Mutating a minibinder against a Leucobacter ArsR family regulator

The site on this ArsR family transcriptional regulator from Leucobacter poses a problem of polar recognition. Its helices, strands and loops present many arginines, serines, threonines and asparagines, with few hydrophobic side chains among them. Such groups are well solvated, so a binder has to replace the water it displaces with suitable partners.

Target sequence: MLTTSPRLDVMNRLGRAMADPTRSRILMTLLDGPAYPGALSRDLSLTRSNVSNHLTCLRDCGIVTAELEGRRTRYEIADPHLARALNALVDTTLSVDTDAPCIDPGCPVPGCCETGREQ

Starting binder, 91 residues: SEDFDDFAEVLIMLRSPEDARKVFAEYVKDENPGVSEDEAIAFFNEFIARMNKYIKENGGKKLSIDEKREGHYKILKETIKRVEELNKKKQ

Predicted structure:
């Protein structure tokens, strides 16, 4: 019997999943519909092993499901509510103060402090 | 033509040993007409035994998912190579 994760746990799982840029690219691709590991590997220029690793992580976290389709595995977002939420999220515009330096050496958010400085 | 990487991914995805055996045997026989059903099953059992041995010898459940995935691909590829060699001997 599958159990429903508490709301905080859901938020934290999604956060950890999205913190990896490669996993986020895979998730964004799945927002357009089901995908196969081979297509993800080609379209995102990732190795099959790397794609397989990230898909396994997403599946184990309950974010995607996998089904056998002929001789391939088809992946898709596990819950329509989640798919709608992720679509809304990617349509969001984040306002970043480019004049404020990021001086926190312990900042855990990858790339957060690099906005406006990578030119 | 059959993509080895797709085959390997299907085996990773399947959670039923019976389903995995069926998929393995179908792949082997389709790609290697000289290999019998019994031979394909024997290769599958060998693959499983080698996977279990690999995991046991490398720290059991302490292996990372990356290490397990790399071992899976390597051992499967070696098993399929031996299937192909048997098929060639029968042609």
């Amino acid at each position: 019997m599958l159990t429903t994760s508490p709301r905080l746990d859901v938020m934290n799982r999604l956060g950890r999943a999205m913190a990896d840029p490669t996993r986020s690219r895979i998730l964004m691709t799945l927002l357009d519909g089901p995908a196969y590991p081979g297509a993800l590997s080609r379209d995102l220029s990732l190795t099959r092993s790397n794609v397989s690793n990230h898909l396994t992580c997403l599946r184990d976290c309950g974010i995607v499901t996998a089904e056998l389709e002929g001789r391939r595995t088809r992946y898709e977002i596990a819950d329509p509510h989640l798919a709608r939420a992720l679509n809304a999220l990617v349509d969001t515009t984040l306002s970043v103060d480019t004049d404020a330096p990021c001086i926190d050496p312990g900042c855990p958010v990858p790339g957060c402090c690099e906005t406006g400085r990578e030119q | 033509s059959e993509d080895f990487d797709d085959f390997a991914e299907v085996l990773i995805m399947l959670r039923s040993p019976e389903d995995a055996r069926k998929v393995f045997a179908e792949y082997v026989k389709d790609e290697n007409p000289g290999v019998s059903e019994d031979e394909a099953i024997a290769f599958f059992n060998e693959f499983i035994a080698r996977m279990n041995k690999y995991i046991k010898e490398n720290g059991g459940k302490k292996l990372s998912i990356d290490e397990k995935r790399e071992g899976h691909y390597k051992i499967l590829k070696e098993t399929i190579k031996r299937v192909e060699e048997l098929n060639k001997k029968k042609q």

All structures and binding outcomes here are computed, and none is measured. Each variant carries one binder mutation and is compared with its parent, the best design so far. The starting binder has no reliably predicted position on the target.

1. If Glu2Gly is engineered into the binder, the target is predicted to find it a looser partner. Neither version docks convincingly, so the comparison is uncertain and no contact explains it. Glycine removes a negative charge and tends to destabilize helices, and either could matter at the start of helix 1. Glu2 stays.

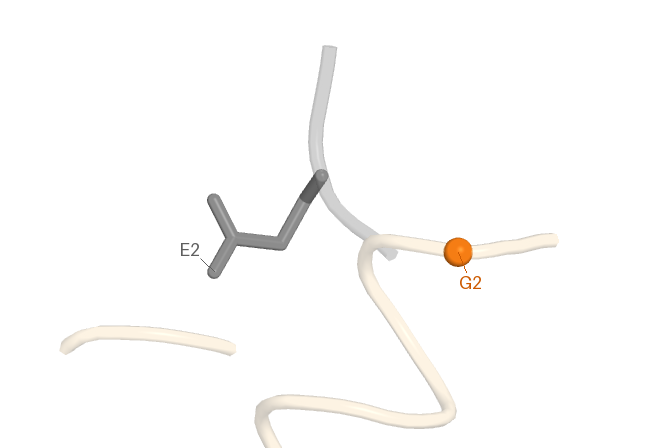
Glu2Gly, with the old binder laid onto the new pose and no target residue near enough to draw; close-ups show the old side chain in gray, the new in orange and target residues in blue. Dashes in these pictures mark polar contacts in a single prediction; the text follows the consensus of the predictions, so the two can differ.

2. Consider Glu70Ile: relative to the parent, predicted affinity is neither raised nor lowered. The parent has no dependable pose, and in the variant the isoleucine on helix 4 finds no lasting partner on the target. The mutation is not kept.

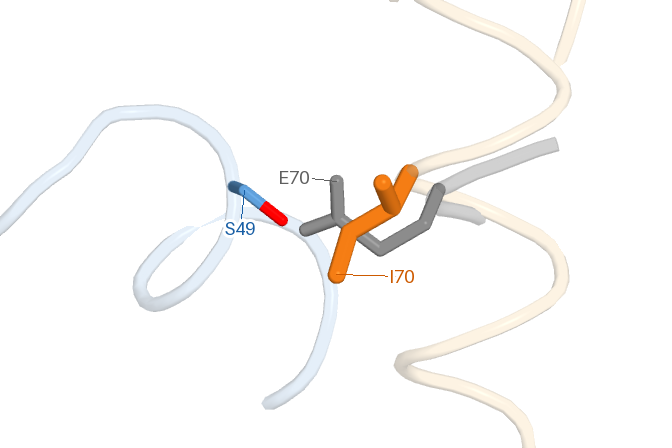
Glu70Ile, shown with target Ser49.

3. The Val23Phe variant is predicted to gain affinity. Where the parent has no settled pose, the new phenylalanine on helix 2 rests against target Leu68 and Arg71. A large aromatic ring can cover both a leucine and the aliphatic stretch of an arginine, which may give the binder an anchor that valine is too short to provide. This variant becomes the parent.

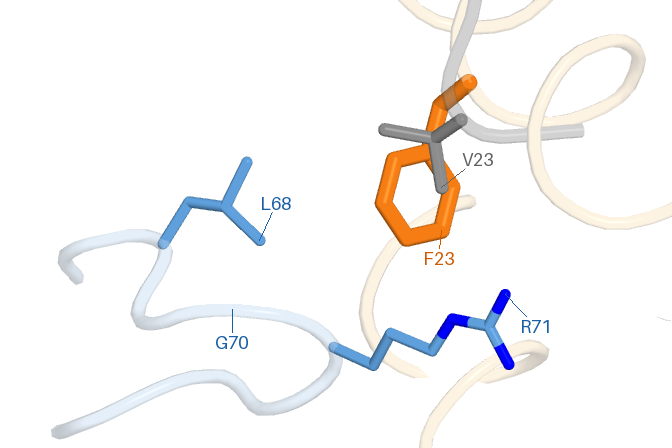
Val23Phe, shown with target Leu68, Gly70 and Arg71.

4. According to the prediction, the Ile65Arg variant binds the target better than the parent. Isoleucine on helix 4 simply lies against target Asn53, whereas the arginine hydrogen-bonds to it through its own backbone. Binder Val10 also comes into contact with target Arg71. Because the new bond uses the main chain, the benefit may come from how the helix sits rather than from the added charge. Arg65 is carried forward.

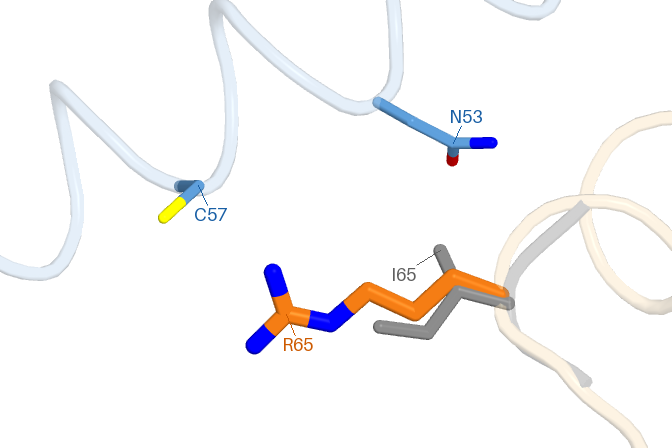
Ile65Arg, shown with target Asn53 and Cys57.

5. Relative to the parent, Met13Gln makes the predicted interaction much weaker. Met13, on helix 1, nestles among target Arg59, Ala66, Leu68 and Thr73 and makes a backbone hydrogen bond to Arg59. With glutamine, the binder no longer docks reliably. The two side chains are similar in length, so the likely problem is a polar amide in a largely nonpolar patch. Met13 stays.

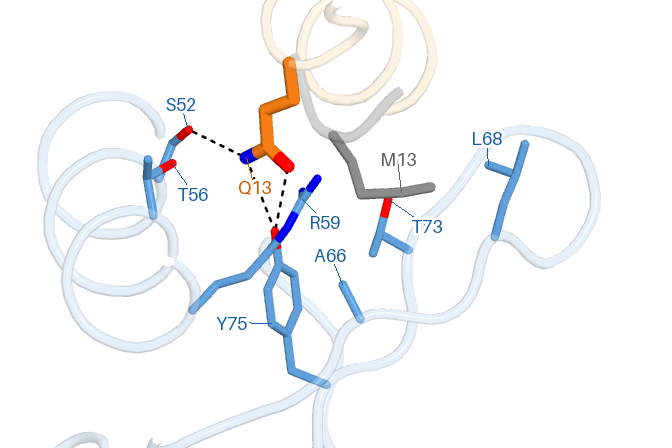
Met13Gln, shown with target Ser52, Thr56, Arg59, Ala66, Leu68, Thr73 and Tyr75.

6. For His72Phe, the predicted affinity is essentially unaltered. Neither ring makes a persistent contact with the target from this position on helix 4. Binder Arg69 picks up a hydrogen bond to the backbone of target Ser52, without evident benefit. The parent is retained.

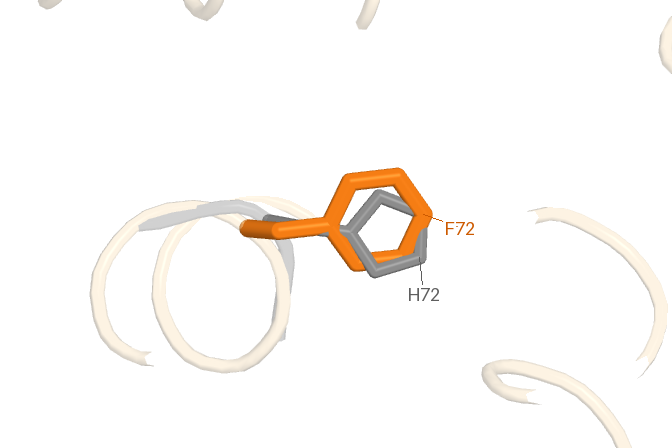
His72Phe, with no target residue near enough to draw.

7. With Val10Ser, the target is predicted to find the binder a much tighter partner. Valine on helix 1 leans against target Leu68, Arg71 and Arg72. Serine instead hydrogen-bonds to the backbone of Arg71 and Thr73, and to the Thr73 side chain. A small hydroxyl plausibly satisfies polar groups along this loop and strand that valine can only cover.

The neighbouring contacts shift too. Binder Asp3 gains a salt bridge with target Arg71, and binder Glu9 leaves target Pro37 and Ser52 to lie along Arg48 and pair with its charge. Binder Met13 loses touch with target Leu68. The gain may therefore reflect a reseating of helix 1 as well as the serine's own bonds. This variant is the new parent.

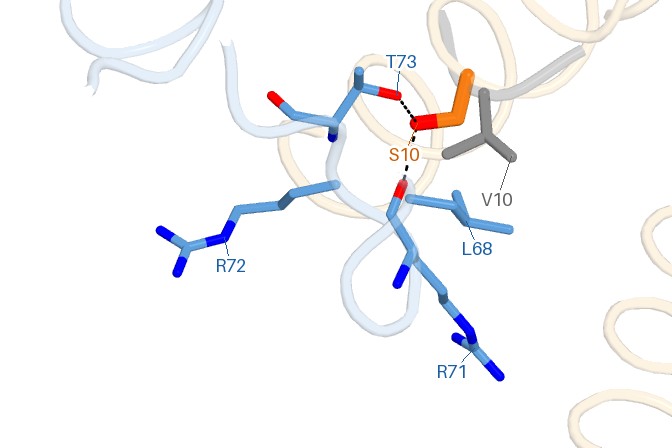
Val10Ser, shown with target Leu68, Arg71, Arg72 and Thr73.

8. Consider Glu9Asp, which lowers the predicted affinity. Aspartate preserves the contact and salt bridge with target Arg48 and also touches Pro37, while binder Asp5 adds a backbone hydrogen bond to Arg48. These contacts do not explain the loss, though the shorter side chain may force a less comfortable geometry. Glu9 stays.

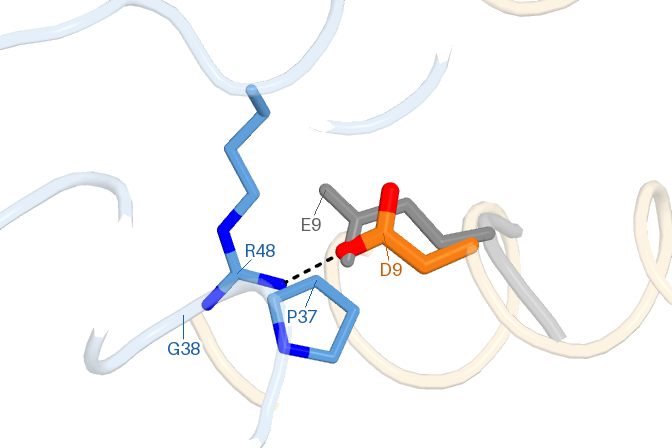
Glu9Asp, shown with target Pro37, Gly38 and Arg48.

9. The Lys68Leu variant keeps about the same predicted affinity. Neither residue engages the target consistently from this spot on helix 4. Binder Arg65 loses its hydrogen bond to the backbone of target Asn53 at no apparent cost. The mutation is left behind.

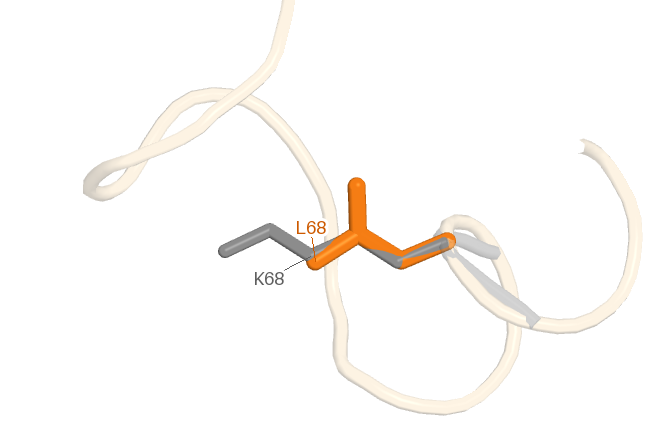
Lys68Leu, with no target residue near enough to draw.

10. According to the prediction, Met13Gln, now made in the parent containing Ser10, binds far worse than that parent. Here methionine contacts target Arg59, Ala66 and Thr73 and retains its backbone bond to Arg59. Glutamine again leaves the binder without a credible pose, so the polar contacts of Ser10 apparently cannot stand in for this nonpolar anchor. Met13 is retained.

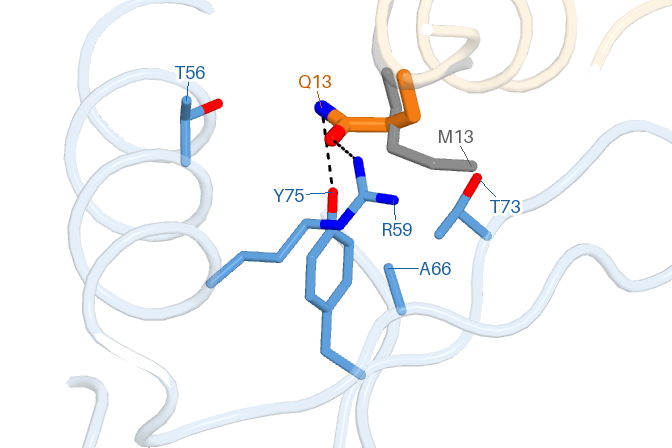
Met13Gln, shown with target Thr56, Arg59, Ala66, Thr73 and Tyr75.

11. Relative to the parent, Arg65Gly weakens the predicted interaction. In this parent, arginine lies against target Asn53 and hydrogen-bonds to both its side chain and its backbone, while glycine only grazes it. Binder Arg69 also moves its hydrogen bond from target Asn53 to Thr56. Lost surface contact and a more flexible helix 4 could both contribute. Arg65 stays.

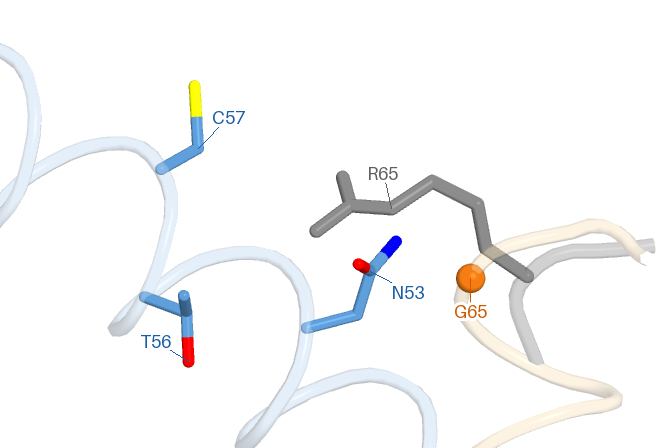
Arg65Gly, shown with target Asn53, Thr56 and Cys57.

12. Arg69Tyr leaves the predicted affinity about where it is. Arginine on helix 4 touches target Ser49 and Asn53 and hydrogen-bonds to Ser52 and Asn53, whereas tyrosine just rests on Ser49 and Ser52. Binder Arg65 loses its hydrogen bonds to target Asn53, and binder Asp66 its bond to Asn50, while binder Met13 regains target Leu68. Either the new packing compensates or these hydrogen bonds are worth little individually. The parent stands.

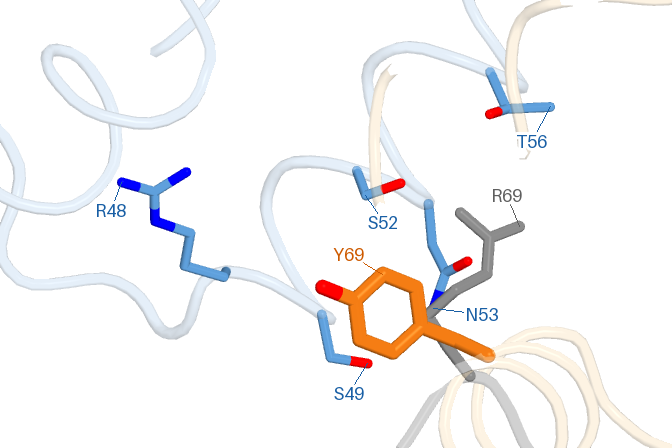
Arg69Tyr, shown with target Arg48, Ser49, Ser52, Asn53 and Thr56.

13. If Glu9Leu is introduced, the target is predicted to find the binder a far looser partner. Glutamate both lies along target Arg48 and pairs with its charge; with leucine, no trustworthy pose remains. Leucine offers nonpolar surface but nothing for the guanidinium group, which suggests that packing alone is insufficient here. The mutation is dropped.

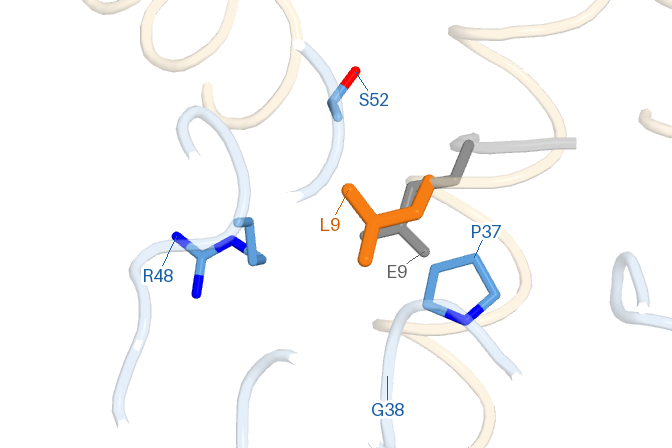
Glu9Leu, shown with target Pro37, Gly38, Arg48 and Ser52.

14. Consider Glu9Gln: predicted affinity falls sharply. Glutamine touches target Pro37 and Arg48 and hydrogen-bonds to the backbone of Gly38, but cannot form the salt bridge. Binder Asp5 and Asp6 also lose their contacts with Arg48, and binder Met13 leaves target Ala66. On helix 4, Glu70 pairs with target Arg48 and makes a backbone hydrogen bond to Ser49, and Tyr73 meets Arg48, yet these do not compensate. Since glutamine is nearly the shape of glutamate, charge looks like the main requirement, with the milder loss for aspartate pointing to length as secondary. Glu9 stays.

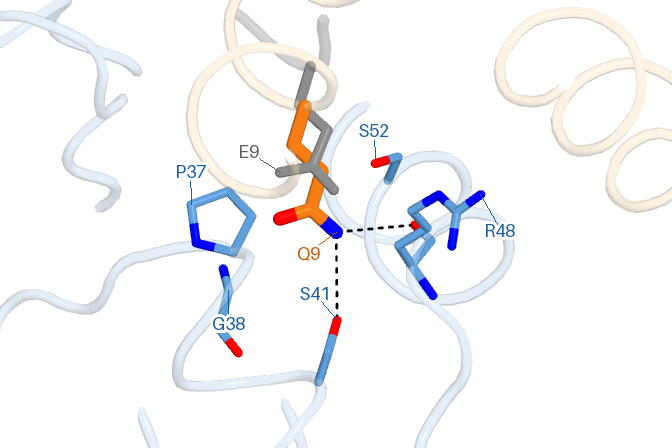
Glu9Gln, shown with target Pro37, Gly38, Ser41, Arg48 and Ser52.

15. The Arg15Tyr variant loses affinity in the prediction. Arg15, in the loop after helix 1, lies against target Arg59 despite their like charges and forms a salt bridge with Asp60. Tyrosine keeps the Arg59 contact but offers Asp60 only a neutral hydrogen bond, probably a poorer exchange. Binder Leu14 gains contact with target Leu68, while binder Arg65 loses its backbone bond to target Asn53 and binder Asp66 separates from Asn50. Arg15 is kept.

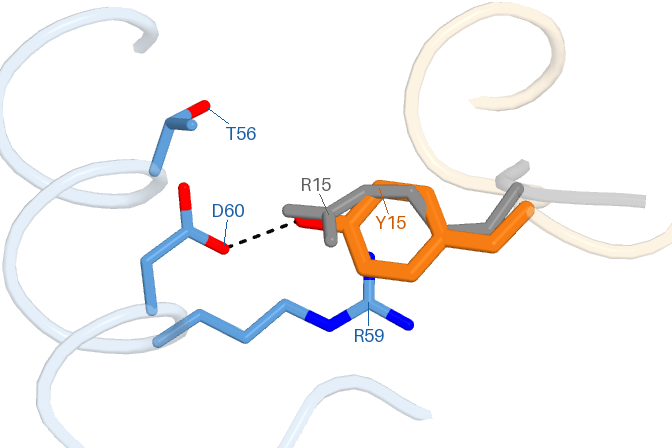
Arg15Tyr, shown with target Thr56, Arg59 and Asp60.

16. According to the prediction, the Arg15Glu variant binds worse than the parent. Glutamate might be expected to pair with target Arg59, but it holds no stable contact, perhaps because target Asp60 repels it. The same helix 4 contacts disappear as with tyrosine, and binder Arg69 gains contact with target Ser52. Both replacements remove the salt bridge to Asp60, making it a plausible common cause. The parent is unchanged.

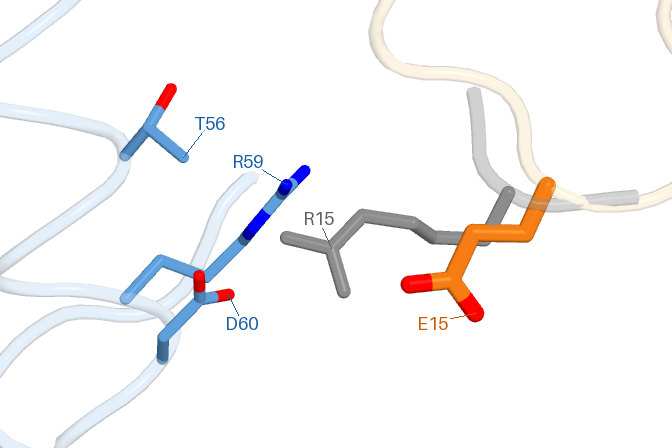
Arg15Glu, shown with target Thr56, Arg59 and Asp60.

The best design overall is the product of variant 7, carrying Val10Ser, Val23Phe and Ile65Arg. It is predicted to bind far better than the starting binder, with a confidently modelled interface.

Final binder: SEDFDDFAESLIMLRSPEDARKFFAEYVKDENPGVSEDEAIAFFNEFIARMNKYIKENGGKKLSRDEKREGHYKILKETIKRVEELNKKKQ

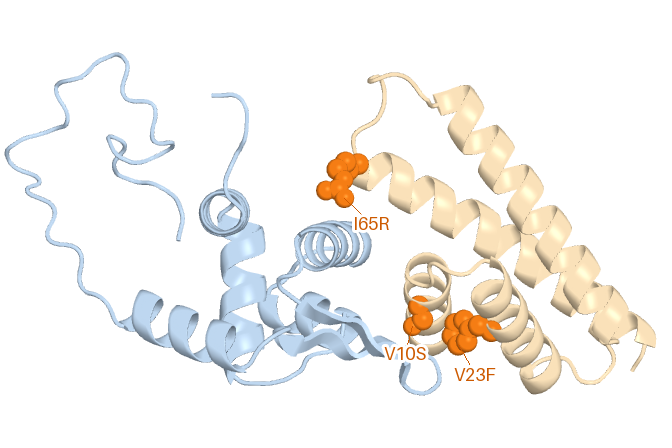
The final complex, with the target in pale blue, the binder in pale orange and side chains that differ from the start as orange spheres.

The predictions favor a binder whose first helix supplies three distinct kinds of side chain: glutamate at position 9 for target Arg48, a small hydroxyl at 10 for the backbone of Arg71 and Thr73, and nonpolar methionine at 13 for the patch around Arg59, Ala66 and Thr73. They also favor arginine at 15 beside target Asp60, an aromatic ring at 23 over Leu68 and Arg71, and arginine over isoleucine or glycine at 65, facing Asn53.

Further salt bridges surround these in the model, from binder Glu2 to target Arg42, from Asp6 to Arg48, and from Asp3, Asp30 and Glu31 to Arg71, though their individual contributions are not established. The changes to avoid are neutralizing or shortening Glu9, putting a polar amide at 13, removing the positive charge at 15 and using glycine at 65. The hydrophobic or aromatic substitutions tried at binder positions 68, 69, 70 and 72 bring no predicted gain, so the predictions favor matching particular target groups over simply adding nonpolar surface.